Side-chain recognition between a nanobody and flagellar FliJ

The target was the flagellar protein FliJ from Pseudomonadota, with the sequence: MSKTLNTLLKISQKKLDDQTQVIADLNNKKQAFIDEKTRLKQAIITEIDSVKDDSLGFNMAHNFAVKAKAGIAYLDDQMIKIDELIEQEKEVMKGLFLEKKRHEILLEEYNRKKKAEYNKKVQNQMDDFNSIAFINKAK

The starting nanobody, numbered sequentially rather than by an antibody scheme, was: QVQLQESGGGLVQPGGSLRLSCAASGDTSSIWMMGWYRQSPGKQRELVATIFLFGATFHVYSVKGRFTISRENAKNAWYLQMNSLKPEDTGVYYCHAQDFSGVESWGQGTQVTVSS

Co-folded model of the target and the binder:
Amino acid sequence: MSKTLNTLLKISQKKLDDQTQVIADLNNKKQAFIDEKTRLKQAIITEIDSVKDDSLGFNMAHNFAVKAKAGIAYLDDQMIKIDELIEQEKEVMKGLFLEKKRHEILLEEYNRKKKAEYNKKVQNQMDDFNSIAFINKAK
Amino acid sequence: QVQLQESGGGLVQPGGSLRLSCAASGDTSSIWMMGWYRQSPGKQRELVATIFLFGATFHVYSVKGRFTISRENAKNAWYLQMNSLKPEDTGVYYCHAQDFSGVESWGQGTQVTVSS
Repeated sequence: MSKTLNTLLKISQKKLDDQTQVIADLNNKKQAFIDEKTRLKQAIITEIDSVKDDSLGFNMAHNFAVKAKAGIAYLDDQMIKIDELIEQEKEVMKGLFLEKKRHEILLEEYNRKKKAEYNKKVQNQMDDFNSIAFINKAK
Repeated sequence: QVQLQESGGGLVQPGGSLRLSCAASGDTSSIWMMGWYRQSPGKQRELVATIFLFGATFHVYSVKGRFTISRENAKNAWYLQMNSLKPEDTGVYYCHAQDFSGVESWGQGTQVTVSS
């Protein structure tokens, strides 16, 4: 019985560890999007600053800025979707925490019953010893 | 129109290394996201790693520290260096690109098999 409960607890913990990593991967992916967005914004500034009085260079920098702004909008949209996924995975994690807690309670109940059985056994052995010692002295 | 061609797959022992290459041809000027996906038997295609135009990268946890994505702008190519390979890395690896308009391109895939 307790070997089965310990196995279930180990499985529950593994599921929690896996779920923690799923959420961490989503956060890391979001950070890469944030980092690229920052770099795209700086690249727009750098391109515009690099074209001084060159009208052809300005047109090329403008065309890049339009494309880069579309990339930024895509990253923003993807970050919204990632946030939605993170909330969904947190709900899964909540369920896994509750299942692990249930297994912990069952194991604690089993251990409490087993300790009570052992303590009763020890008391019975002491009662038997005292009874034998009493009989031997009655004479 | 962008065409992608993978190379570098093969059979390797656990703990070994492979380097996948993706060469892009056609109208590559608007590509800004480049990556690698893989498909294991019986599973859906999953992202492995991404590299962006300005150098941001992402690697899934299962390959982090073992696989490294990189790119070579002059050749319109990007790479996946795969070290410390495990049997669970077995699958078909696809290179992937997305342009600023959101158009995606995929390679045909290269088989990676990790087996003793």

All structures and binding outcomes described here were computed, and none was measured.

The first variant carried Phe100Tyr in the binder's CDR3, and its predicted engagement of the target was reduced relative to the starting design. Phe100 had rested against Lys67, Ala68 and Gly71 of FliJ. Tyrosine stayed against Lys67 and Gly71 but lost Ala68. Its hydroxyl gained no hydrogen bond in return, which may have made it a burden on this patch of small residues, at least in this version of the binder. The starting sequence remained the working design.

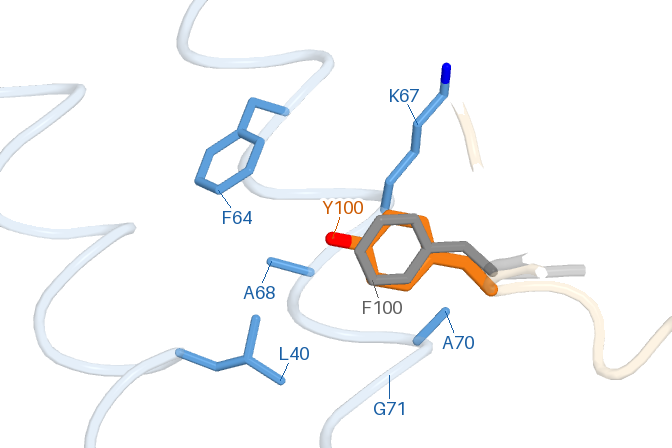
Phe100Tyr beside FliJ Lys67, Ala68 and Gly71, with the old side chain in gray, the new one in orange and target residues in blue. Only one of the repeated predictions is pictured each time, with dashes for its possible hydrogen bonds; the discussion ignores those that don't recur across predictions.

It seemed that Thr57Asp, in CDR2, left predicted affinity higher. Both threonine and aspartate only grazed the target's Ala32, so direct contact did not explain the gain. The neighbouring binder residue Ala56, however, now settled against FliJ Asp35, which suggested a small adjustment in how the loop lay on the helix. This variant became the working design.

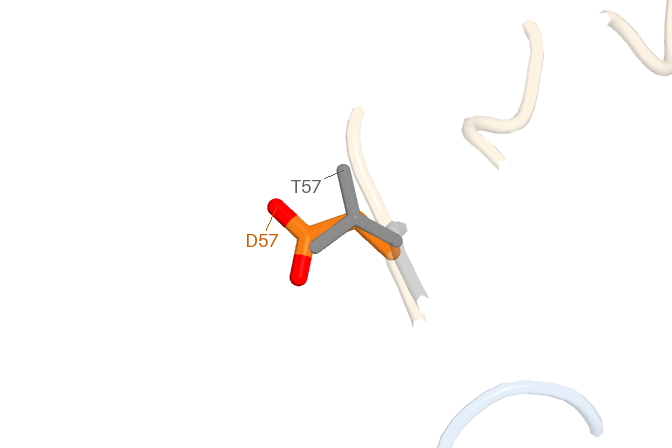
Thr57Asp, with no target residue near enough to be drawn.

As for Phe52Ile + Phe54Ser, both in CDR2, the binder was predicted to bind far worse. Phe52 had lain against Phe33, Glu36 and Leu75 of the target. Phe54 had covered FliJ Glu36, Arg39, Leu40, Ala43 and Phe64, while its backbone formed hydrogen bonds to Glu36 and Arg39. The variant could not be placed reliably on the target. Removing both rings probably stripped too much nonpolar surface from the loop, although the separate cost of each swap was unknown. The pair was discarded.

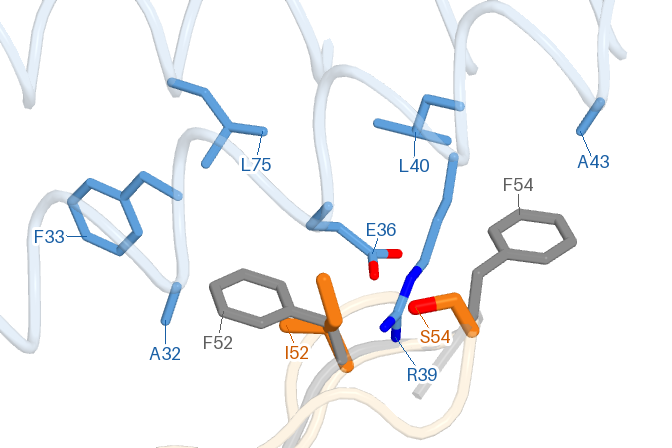
Phe52Ile + Phe54Ser laid onto the earlier design's pose, near FliJ Phe33, Glu36, Arg39, Leu40 and Leu75.

With Phe54Leu, computed engagement improved over the working design. Leucine preserved the backbone hydrogen bonds to FliJ Glu36 and Arg39 and still packed against those residues and Leu40. It no longer reached the target's Ala43 or Phe64, and the binder's Phe100 also lost touch with Leu40. The gain thus came with less contact. One inference was that leucine supplied the nonpolar surface that mattered while fitting more comfortably than a rigid ring. Leu54 joined Asp57 in the working design.

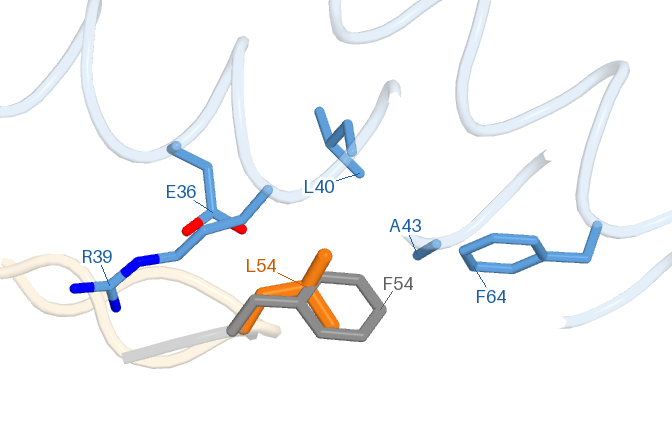
Phe54Leu among FliJ Glu36, Arg39, Leu40, Ala43 and Phe64.

Leu54Arg appeared to leave predicted affinity much lower. Where leucine had fitted against Glu36, Arg39 and Leu40 of the target, the arginine variant yielded no dependable arrangement of the complex. Arginine might in principle have paired with Glu36, but it would also have brought a positive charge close to Arg39 and a strongly hydrated group onto Leu40. Those costs plausibly dominated, and leucine was retained.

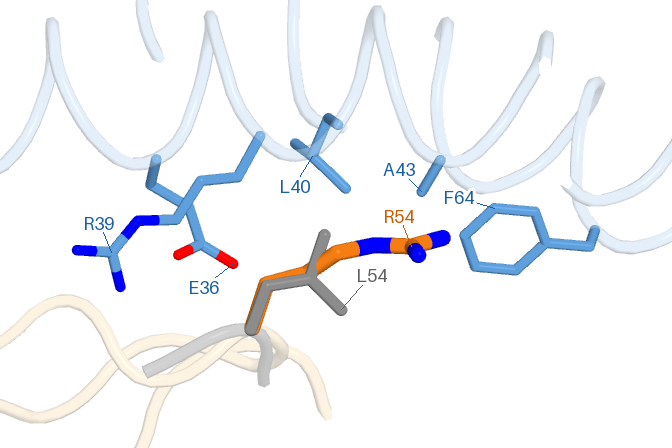
Leu54Arg laid onto the earlier design's pose, beside FliJ Glu36, Arg39 and Leu40.

In the case of Ser30Lys, in CDR1, the binder ended up far worse in modelled binding. Ser30 had formed a hydrogen bond with the target's Lys67, and with lysine in its place no convincing binding position emerged. The swap exchanged a small hydroxyl, able to accept a hydrogen bond from lysine, for a long side chain of the same charge as that partner. Repulsion or crowding was a likely cause. Ser30 stayed.

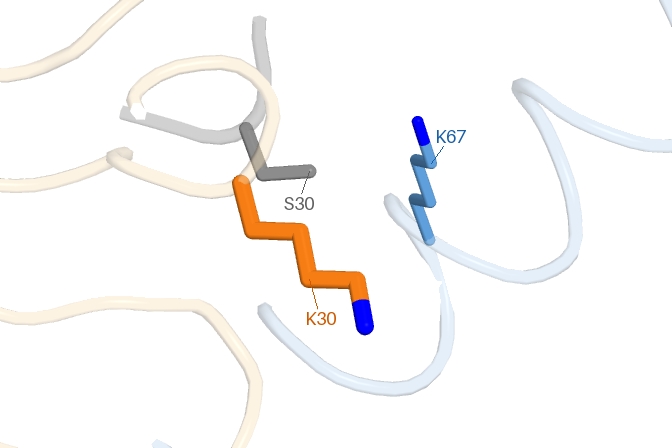
Ser30Lys next to FliJ Lys67.

The effect of Met33Val, also in CDR1, was predicted engagement comparable to that of the working design. Methionine had leaned on the ring of FliJ Tyr74, whereas the shorter valine made no lasting contact with the target. Meanwhile the binder's Gln98, in CDR3, gained a hydrogen bond to the same tyrosine. Either the new bond offset the loss or the methionine contact had contributed little. The swap was not carried forward.

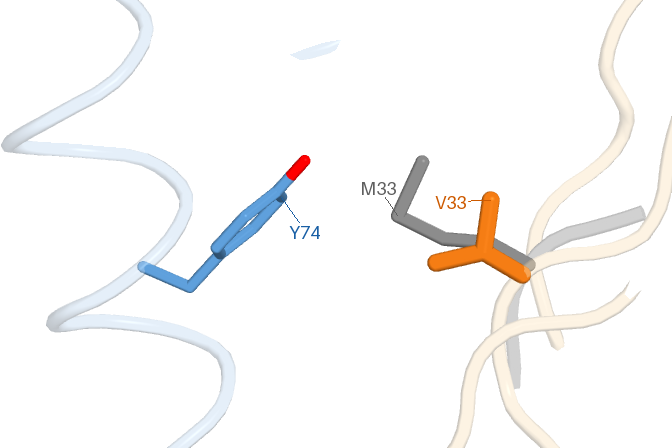
Met33Val next to FliJ Tyr74.

It seemed that Leu53Asn + Asp57Ser, both in CDR2, left expected affinity much lower. Leu53 had only brushed the target's Glu36 and Phe64, and asparagine kept just the faint contact with Glu36. Serine at binder position 57 grazed FliJ Ala32 as aspartate had. These small differences did not account for so large a drop. Leu53 may have helped shape the loop, or the earlier benefit of Asp57 may have been lost, but the pair could not distinguish these possibilities. Neither swap was kept.

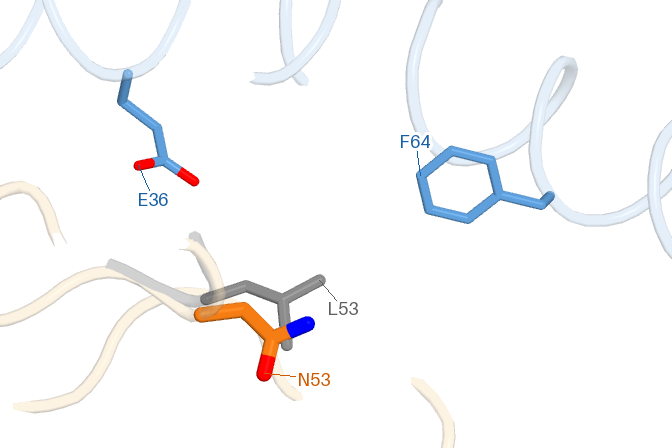
The Leu53Asn swap beside FliJ Glu36 and Phe64.

As for Trp32Tyr in CDR1, the binder was computed to bind far worse. Tryptophan had spread across Leu40, Gly71, Tyr74 and Leu75 of the target. Tyrosine held on to Tyr74 and Leu75 but gave up Leu40 and Gly71, and met Glu36 instead. The binder's Ser30 lost its hydrogen bond to FliJ Lys67, while Gln98 gained one to Tyr74. Directing a polar hydroxyl into this largely nonpolar patch may have been costly, and keeping an aromatic ring was evidently not enough. The working design kept Trp32.

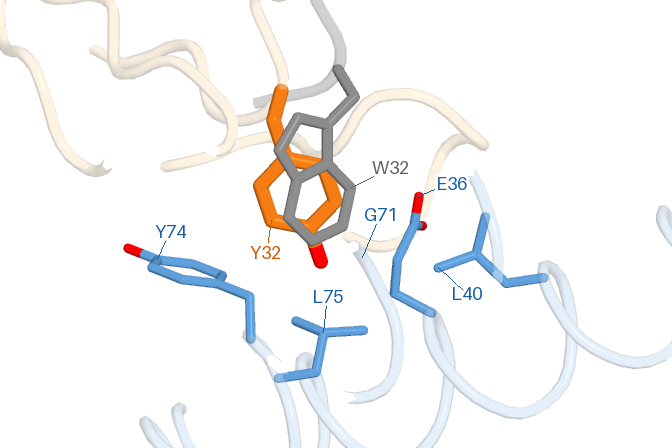
Trp32Tyr among FliJ Glu36, Leu40, Gly71, Tyr74 and Leu75.

With Leu54Ile, predicted engagement fell sharply relative to the working design. Leucine's packing and backbone hydrogen bonds around FliJ Glu36 and Arg39 gave way to a complex with no well-defined placement. The two side chains are isomers of similar hydrophobicity, so shape was the likely cause. Isoleucine branches at the beta carbon, right beside the backbone, whereas leucine and phenylalanine branch farther out. That nearby bulk may have disfavoured the loop conformation needed for the hydrogen bonds. Leu54 again stayed.

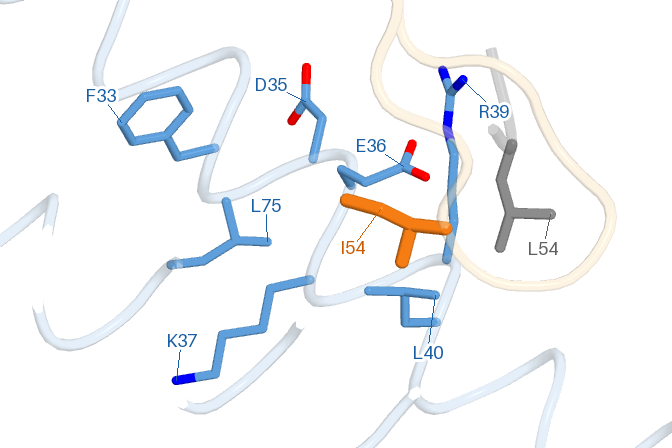
Leu54Ile laid onto the earlier design's pose, near FliJ Glu36, Arg39 and Leu40.

Phe52Tyr + Gly55Trp, both in CDR2, appeared to leave modelled affinity much lower. Phe52 had packed against the target's Phe33, Glu36 and Leu75, and the backbone of Gly55 had made a hydrogen bond to Arg39. The variant found no trustworthy position on FliJ. Tyrosine would have added a hydroxyl to a mostly nonpolar contact, and tryptophan put the largest side chain where glycine may have allowed a tight turn. Either could have been responsible, and both were dropped.

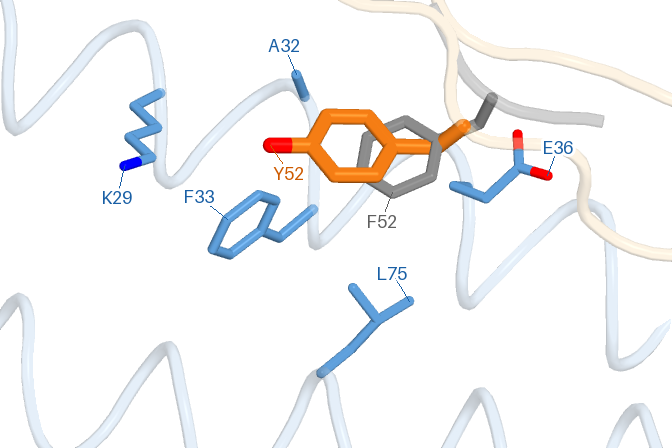
The Phe52Tyr swap laid onto the earlier design's pose, near FliJ Phe33, Glu36 and Leu75.

In the case of Ser30Ala + Met33Leu, both in CDR1, the binder ended up far worse in predicted binding. Alanine lacked the hydroxyl that had bonded to FliJ Lys67 and made no persistent contact, while leucine only skimmed Tyr74, on which methionine had packed. Because valine had been tolerated at binder position 33, suspicion fell more on the loss of serine. Leucine differs from valine in shape, however, and neither swap was tested alone. The working design was unchanged.

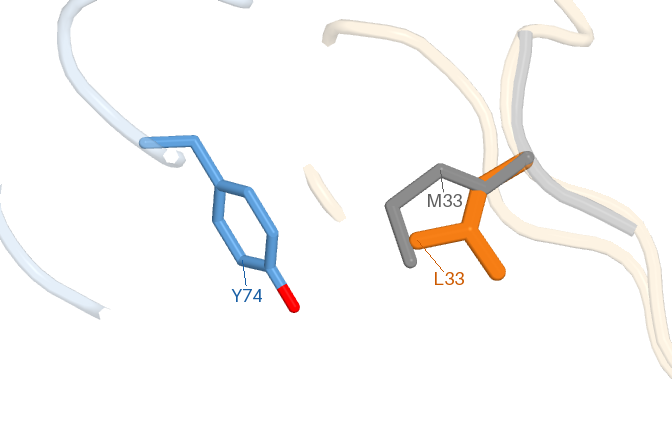
The Met33Leu swap next to FliJ Tyr74.

The combined effect of Trp32Leu in CDR1 + Asp57His in CDR2 was improved predicted engagement. Of tryptophan's partners on the target, leucine kept only Leu75, and histidine merely grazed Ala32 as aspartate had. Elsewhere, the binder's Ser30 lost its hydrogen bond to Lys67, and Met33 lost its packing on Tyr74. In exchange, the framework residue Leu47 met FliJ Lys29, Gln98 formed a hydrogen bond to Tyr74, and Phe100 gained packing on Ala68.

This redistribution suggested that the binder had settled slightly differently, perhaps because leucine was compact and, unlike tyrosine, wholly nonpolar. It also showed that the Ser30 hydrogen bond was not required in every setting. Neither swap could be credited alone, and both entered the working design.

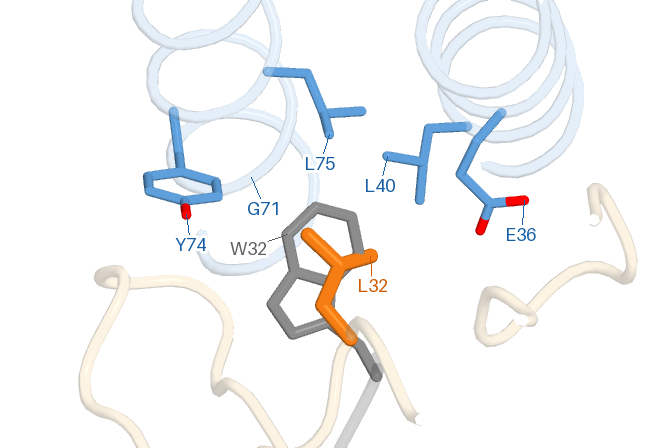
The Trp32Leu swap among FliJ Leu40, Gly71, Tyr74 and Leu75.

It seemed that Asp99Thr + Phe100Tyr, both in CDR3, left predicted affinity about where it was. Binder position 99 had no stable contact with the target before or after. This time tyrosine retained all of phenylalanine's packing on FliJ Lys67, Ala68 and Gly71, and the binder's Ser29 gained a hydrogen bond to Lys67. The contrast with the first variant suggested that the cost of Tyr100 depended on its surroundings, whether Thr99 or the swaps adopted in between. The pair was not taken up.

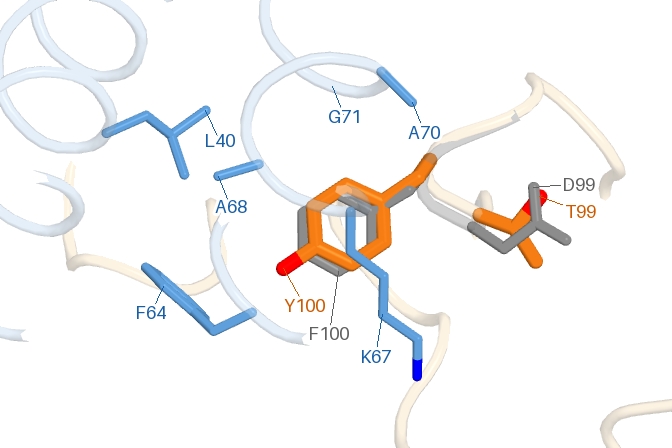
Asp99Thr + Phe100Tyr, shown with FliJ Lys67, Ala68 and Gly71.

As for Ser29Gly in CDR1 + Ser101Gly in CDR3, the binder was expected to bind about as well as before. The backbone hydrogen bond from binder position 29 to FliJ Lys67 faded to a slight touch, and position 101 lost its marginal contact with Tyr74. The backbone of the binder's Leu53 also lost a hydrogen bond to the target's Glu36. These interactions apparently mattered little to the overall prediction, but the glycines offered no advantage and were not kept.

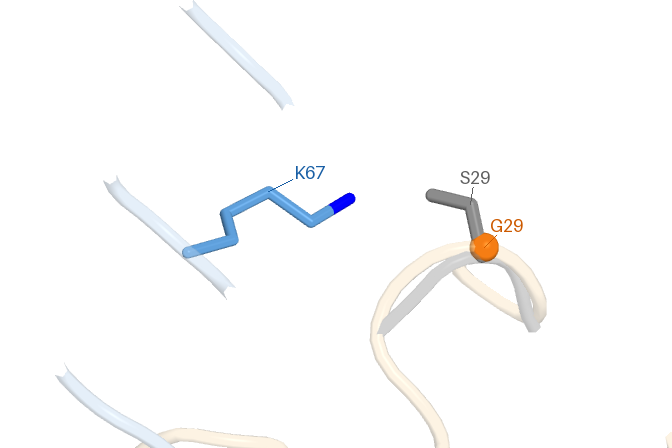
The Ser29Gly swap next to FliJ Lys67.

The best design overall therefore differed from the start by Trp32Leu + Phe54Leu + Thr57His. It was predicted to bind far better than the starting nanobody, although its modelled interface was only moderately certain. Its sequence was: QVQLQESGGGLVQPGGSLRLSCAASGDTSSILMMGWYRQSPGKQRELVATIFLLGAHFHVYSVKGRFTISRENAKNAWYLQMNSLKPEDTGVYYCHAQDFSGVESWGQGTQVTVSS

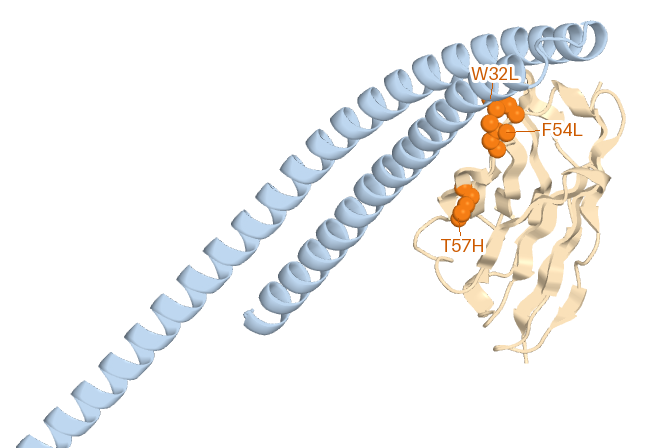
The final complex, with FliJ in pale blue, the nanobody in pale orange and the side chains that differ from the start as orange spheres.

Taken together, the predictions favoured a binder that gripped FliJ's helices chiefly through CDR2, with Phe52 against the target's Ala32, Phe33, Glu36 and Leu75, and Leu54 against Glu36, Arg39 and Leu40. Position 54, which also made backbone hydrogen bonds to Glu36 and Arg39, preferred a nonpolar side chain unbranched at the beta carbon, with leucine ahead of phenylalanine and both far ahead of isoleucine or arginine. Phe52, Leu53 and Gly55 were safest left alone, though each was changed only as part of a pair.

Around that core, the models favoured binder Leu32 on FliJ Leu75, in company with His57, and a ring at position 100 on Lys67, Ala68 and Gly71, with phenylalanine the safer choice. Gln98 engaged the target's Tyr74, while the untested Leu47, Phe58 and Tyr61 extended the interface along the helix from Lys29 to Gln21. Serine was the prudent choice at binder position 30. The predictions argued against lysine there, tyrosine at position 32 and arginine at position 54, and on the whole rewarded well-fitted nonpolar side chains over sheer size.